# Editing a nanobody against a TfoX domain

The surface this nanobody covers is a patch of beta strands bordered by loops, on a bacterial TfoX N-terminal domain-containing protein. Methionines and phenylalanines make much of it oily, while lysines, arginines and aspartates add charge.

Target sequence: MAYDEGLEVRIEEALAGREVTKKQMFGGLCFLDRGNMLCGIVKDGRLMLRVGKEAYESVLARPQVVKMDFTGKPMTGLVYIEPAGFEEDRDLKAWLELGLAFTGSLPDK

Starting nanobody: QLQLVESGGGLVQAGGSMRLSCAASRNIDDYMTGWHRQAPGKQRELVAKIVFDIEEYADSVKGRFTISRDNTKNTVYLQMNSLKVEDTAVYYCAATDEFTYETYWGQGTQVTVSS

Residues are numbered sequentially along each chain, not by an antibody scheme. Each round edits the running best and is compared with it. All structures and outcomes here are computed rather than measured, so they may be mistaken.

## Round 1: Glu98→Leu

Q: What happens when Glu98, in the binder's CDR3 loop, becomes leucine?

A: The edit is predicted to improve binding greatly. Glutamate only grazes target Tyr80, whereas leucine nestles against target Met48, Met68 and Phe70, and its backbone hydrogen-bonds to Tyr80. These oily neighbours probably suit a hydrocarbon better than a charge. Leu98 joins the running best.

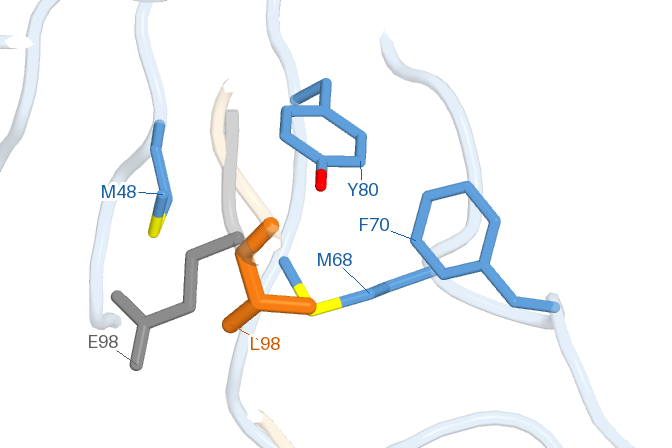
Glu98→Leu beside target Met48, Met68, Phe70 and Tyr80, with the overlaid old side chain gray, the new one orange and target residues blue. These views use one predicted model apiece and draw its polar contacts as dashes; the text counts only contacts that most of the models share.

## Round 2: Leu98→Phe

Q: How does phenylalanine fare in place of binder Leu98?

A: It is predicted to weaken binding sharply. The ring keeps target Met68 and Phe70 and reaches Phe26, but loses Met48 and the hydrogen bond to Tyr80. Shape seems to matter as well as oiliness, and leucine stays.

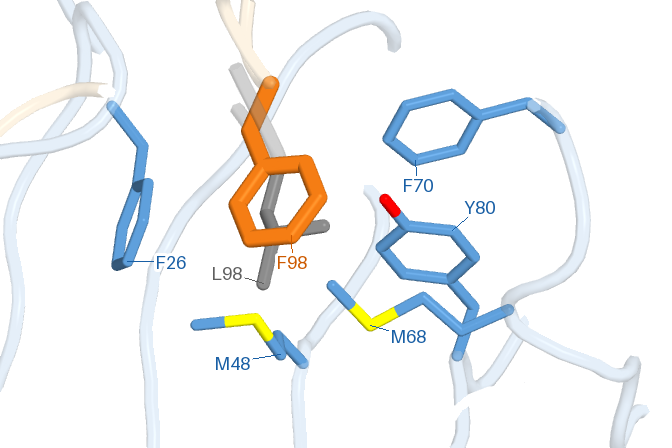
Leu98→Phe with target Phe26, Met48, Met68, Phe70 and Tyr80.

## Round 3: Met32→Ile and Phe99→Ala

Q: What comes of pairing Met32→Ile in CDR1 with Phe99→Ala in CDR3?

A: The predicted effect is positive. Isoleucine touches target Phe70 and Met75, as methionine does. Alanine gives up phenylalanine's broad contact, including target Met25, Gly27, Val42 and Met48, and rests on Phe26. Both edits are carried forward, though neither can be credited alone.

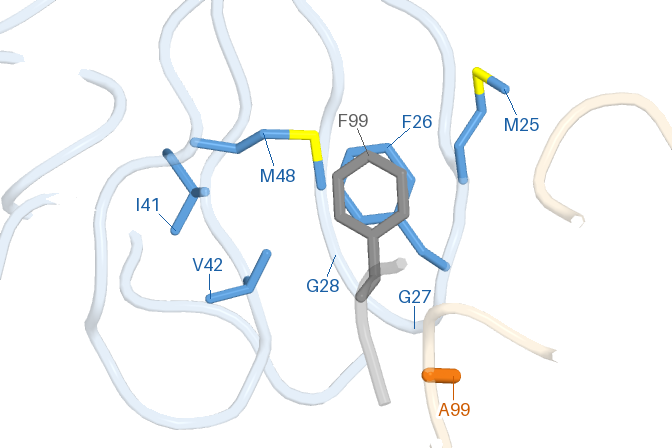
Phe99→Ala with target Met25, Phe26, Gly27, Val42 and Met48.

## Round 4: Thr96→Lys

Q: What does lysine do in place of Thr96 in CDR3?

A: It is predicted to strengthen binding. Both residues lie against target Phe70, but lysine also hydrogen-bonds to the backbone of target Asp69, plausibly thanks to its longer reach. Binder His36 gains contact with Phe70 and a hydrogen bond to target Thr71. Lys96 is kept.

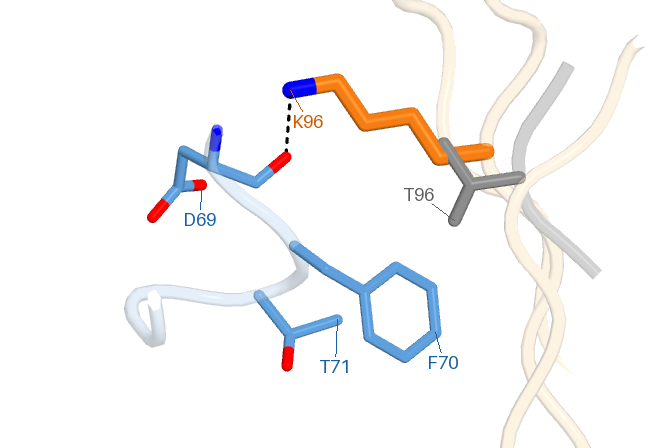
Thr96→Lys with target Asp69, Phe70 and Thr71.

## Round 5: Asp53→Met

Q: What if Asp53 in CDR2 becomes methionine?

A: This is predicted to be very damaging. Aspartate forms salt bridges with target Arg50 and Lys109, while methionine merely brushes Lys109. Losing that charge pairing is the likely cost, so Asp53 remains.

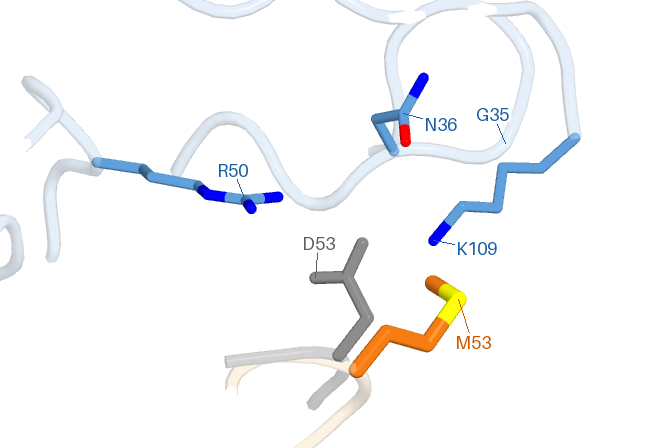
Asp53→Met with target Asn36, Arg50 and Lys109.

## Round 6: Ile32→Glu and Ala99→Tyr

Q: How does the binder respond to Ile32→Glu with Ala99→Tyr?

A: The pair is predicted to impair binding severely and is dropped. Glutamate keeps target Phe70 but loses Met68 and Met75, and tyrosine trades target Phe26 for Gly27, Gly28 and Val42. Either a charge among oily residues or the added bulk could be responsible.

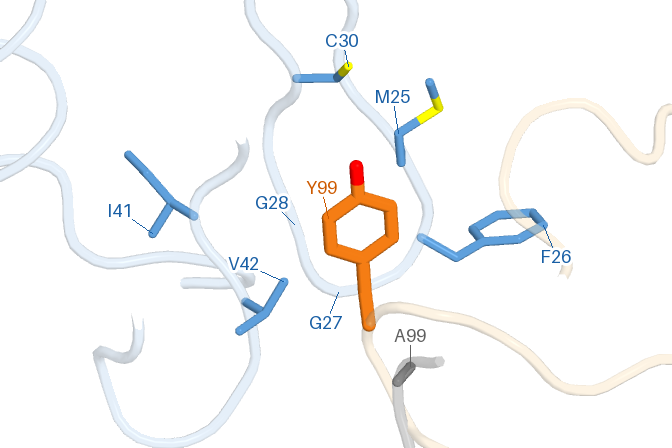
Ala99→Tyr with target Phe26, Gly27, Gly28 and Val42.

## Round 7: Ala99→Tyr

Q: What does the binder edit Ala99→Tyr do alone?

A: Its predicted effect is negative, so alanine stays. Tyrosine again meets target Gly27, Gly28 and Val42 instead of Phe26, and binder Phe52 and Leu98 lose Phe26 too. The setback is smaller than in round 6, suggesting that Glu32 adds harm of its own.

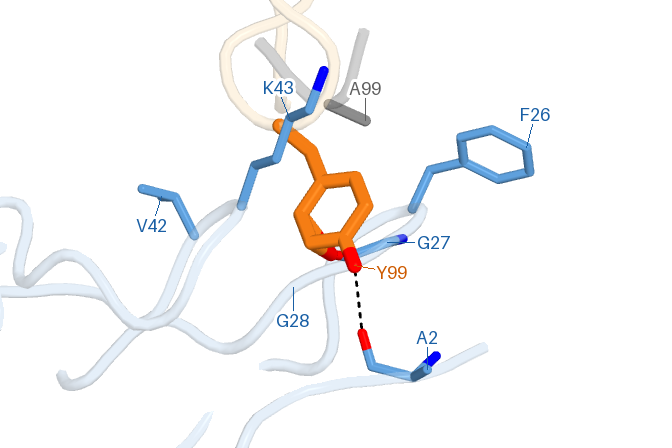
Ala99→Tyr with target Phe26, Gly27, Gly28, Val42 and Lys43.

## Round 8: Ile32→Ala and Glu56→Phe

Q: What follows from Ile32→Ala in CDR1 plus Glu56→Phe in CDR2?

A: Binding is predicted to weaken greatly, and neither edit is kept. Alanine reaches target Phe70 but not Met68 or Met75. Phenylalanine lies against target Met75 and Thr76, without glutamate's hydrogen bonds to Thr76 or its contact with Lys53. Binder Asp53 also loses its salt bridge to target Arg50. The two edits' effects cannot be separated.

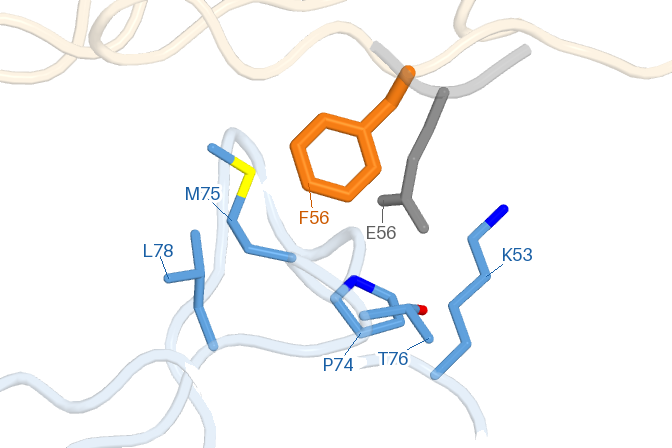
Glu56→Phe with target Lys53, Met75 and Thr76.

## Round 9: Tyr101→Phe

Q: What happens when Tyr101→Phe removes a hydroxyl from CDR3?

A: The edit is predicted to be tolerated, with little change. Tyrosine hydrogen-bonds to target Asp44 and Arg46, which phenylalanine only skims. Those bonds may add little because water can replace them. The running best keeps tyrosine.

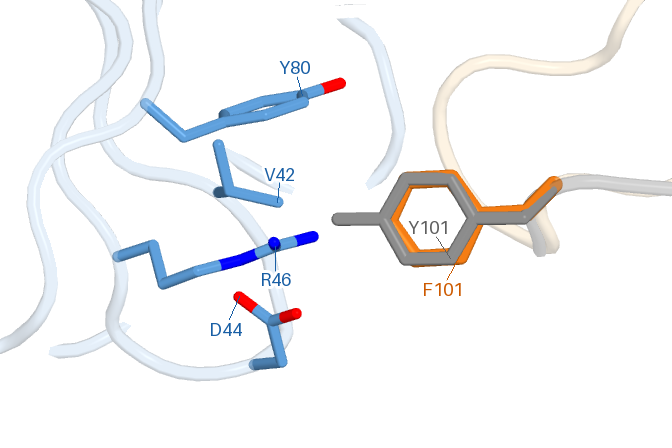
Tyr101→Phe with target Val42, Asp44, Arg46 and Tyr80.

## Round 10: Gly34→Asn

Q: How does asparagine fare in place of Gly34 in CDR1?

A: The predicted effect is strongly negative. Glycine lightly touches target Phe70, while asparagine finds no lasting contact, and binder His36 loses Phe70 and its hydrogen bond to target Thr71. A side chain here may crowd its neighbours. Glycine stays.

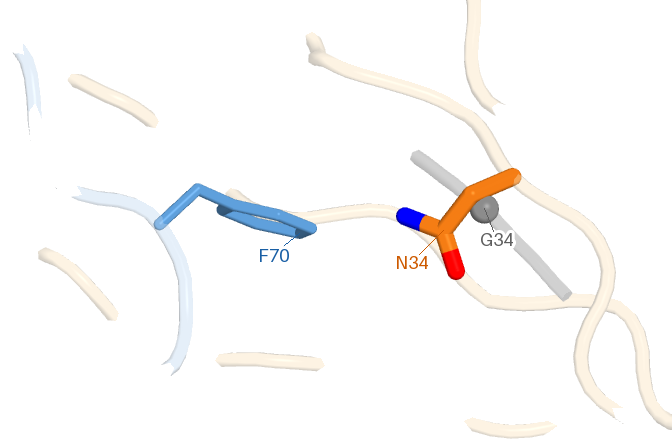
Gly34→Asn with target Phe70.

## Round 11: Leu98→Gly and Tyr101→Arg

Q: What do Leu98→Gly and Tyr101→Arg do together in CDR3?

A: They are predicted to be highly damaging and are set aside. In the running best, Leu98 now leans on target Phe26, which glycine hardly reaches. Arginine replaces tyrosine's hydrogen bonds with a salt bridge to target Asp44, but sits near the positive Arg46. Lost packing and repulsion could both contribute.

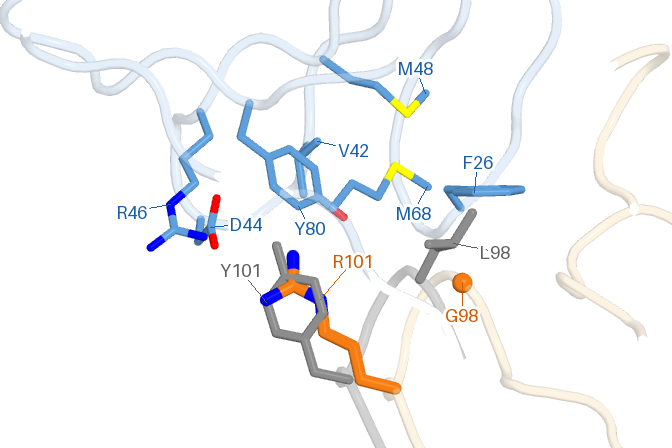
Leu98→Gly and Tyr101→Arg with target Phe26, Asp44, Arg46 and Met48.

## Round 12: Ala99→Leu and Tyr101→Arg

Q: What about the binder edits Ala99→Leu and Tyr101→Arg?

A: This combination is predicted to impair binding heavily. Leucine contacts target Gly27 rather than Phe26, and arginine again pairs with target Asp44 while close to Arg46. Either shift might explain the result, and neither edit goes forward.

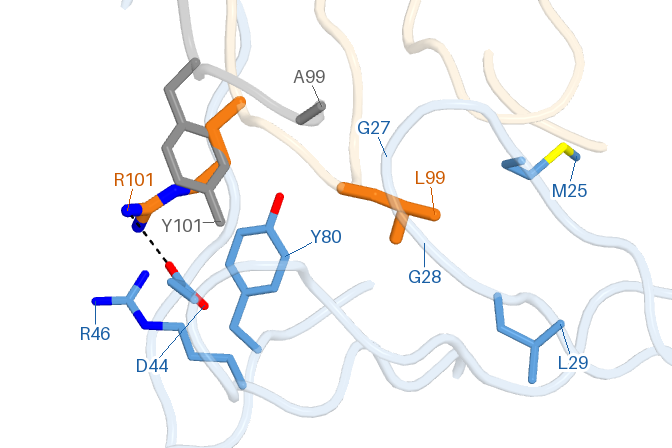
Ala99→Leu and Tyr101→Arg with target Gly27, Asp44 and Arg46.

## Round 13: Ala99→Met

Q: How does a flexible methionine compare with binder Ala99?

A: It is predicted to weaken binding. Methionine keeps target Phe26 and adds Gly27, so the contacts offer no clear explanation. Alanine remains.

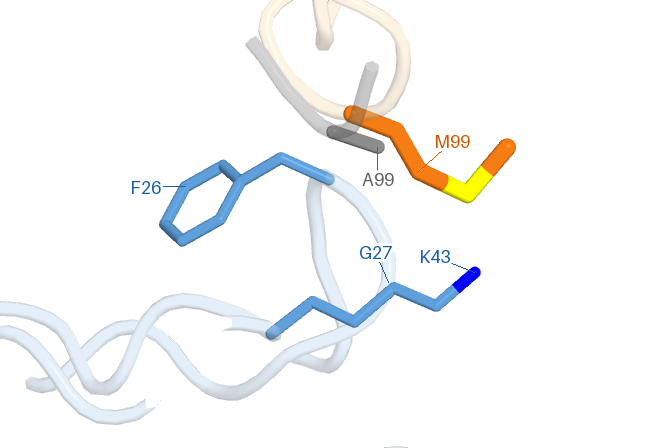
Ala99→Met with target Phe26, Gly27 and Lys43.

## Round 14: Lys96→Trp

Q: What if binder Lys96 becomes tryptophan?

A: A large negative effect is predicted. Tryptophan touches target Phe70 and Thr71 but lacks lysine's hydrogen bond to Asp69, and binder His36 loses both Phe70 and Thr71. The big ring appears to displace existing contacts, and lysine stays.

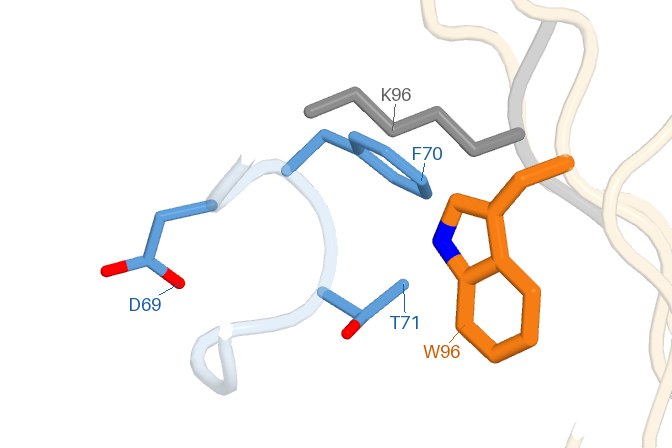
Lys96→Trp with target Asp69, Phe70 and Thr71.

## Round 15: Leu98→Val

Q: What does valine do in place of binder Leu98?

A: It is predicted to impair binding greatly. Both residues touch target Phe26, but with valine, binder Phe52 loses target Met48 and Leu78, and binder Val51 moves from Met75 to Phe26. The shorter side chain may change how the nanobody sits. Leucine is retained.

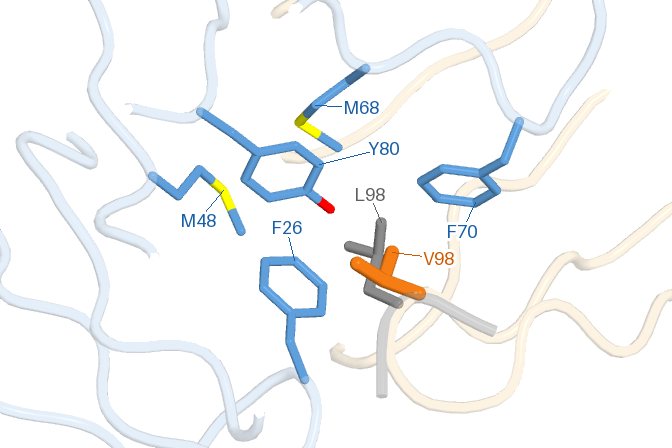
Leu98→Val with target Phe26, Met48, Met68 and Phe70.

## Round 16: Glu55→Asp and Ala94→Leu

Q: What results from Glu55→Asp in CDR2 with Ala94→Leu in CDR3?

A: The pair is predicted to be damaging and is not kept. Asp55 makes a backbone hydrogen bond to target Lys53, which glutamate scarcely meets. Leucine, like alanine, touches target Phe70, but binder His36 loses Phe70 and binder Trp105 loses target Thr71. Crowding is plausible, though neither edit is tested alone.

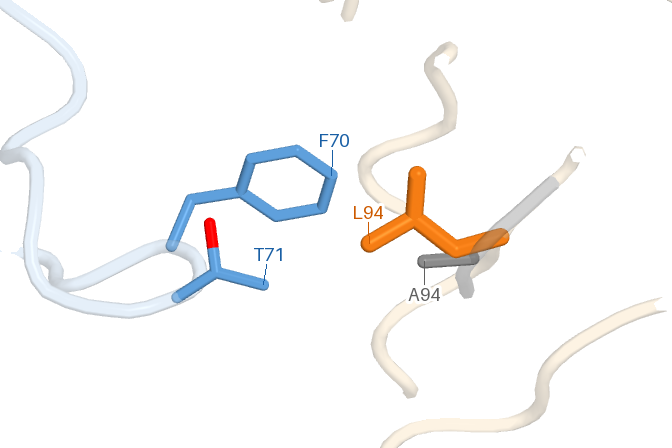
Ala94→Leu with target Phe70 and Thr71.

## Round 17: Tyr101→Asp

Q: How does aspartate compare with binder Tyr101?

A: The predicted effect is about neutral. Aspartate loses the hydrogen bonds to target Asp44 and Arg46 and makes no stable contact, again suggesting that those bonds matter little. The running best is unchanged.

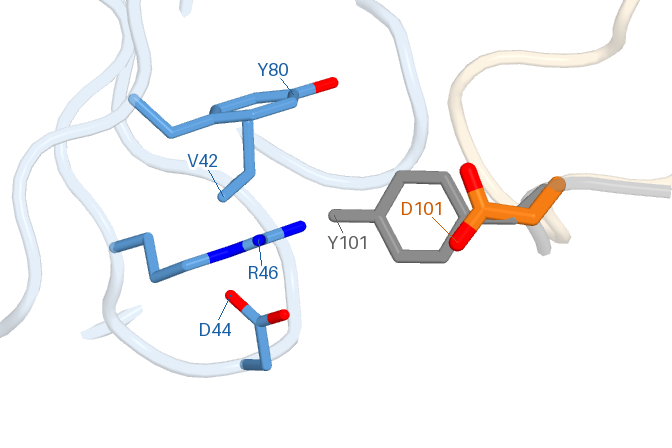
Tyr101→Asp with target Val42, Asp44, Arg46 and Tyr80.

## The overall best

The design from round 4, carrying Met32→Ile, Thr96→Lys, Glu98→Leu and Phe99→Ala, is predicted to bind far better than the start, and its interface is modelled with confidence.

Final nanobody: QLQLVESGGGLVQAGGSMRLSCAASRNIDDYITGWHRQAPGKQRELVAKIVFDIEEYADSVKGRFTISRDNTKNTVYLQMNSLKVEDTAVYYCAAKDLATYETYWGQGTQVTVSS

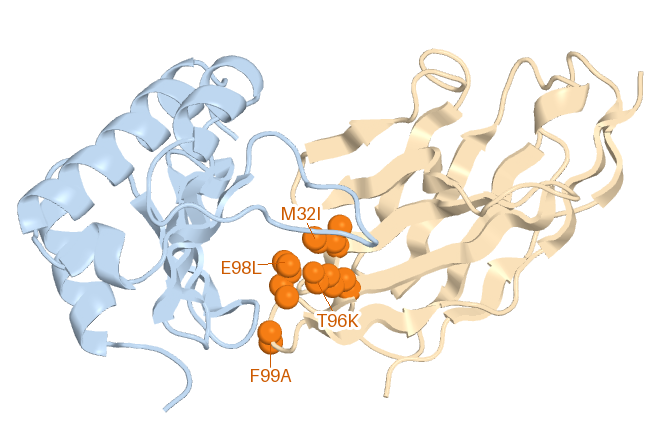
The final complex, with the target pale blue, the binder pale orange and side chains that differ from the start as orange spheres.

## What this target wants from a binder

The predictions favor closely fitted packing around target Phe70 and Phe26. At Phe70, that means an oily residue such as binder Ile32, small residues at Gly34 and perhaps Ala94, and a slender Lys96 that reaches the target backbone. Several variants with weaker predicted binding disturb binder His36 here.

At target Phe26, where binder Phe52 also sits, the predictions favor leucine specifically at binder position 98, and alanine over the larger residues tried at 99. They also favor an acidic residue at binder position 53, facing target Arg50 and Lys109, and possibly the hydrogen bonds of binder Glu56. Binder position 101 accepts tyrosine, phenylalanine or aspartate, while arginine appears only in poorly ranked pairs.

The things to avoid, by these predictions, are acidic side chains at the oily contacts, extra bulk beside either target phenylalanine, and losing the salt bridges of binder Asp53.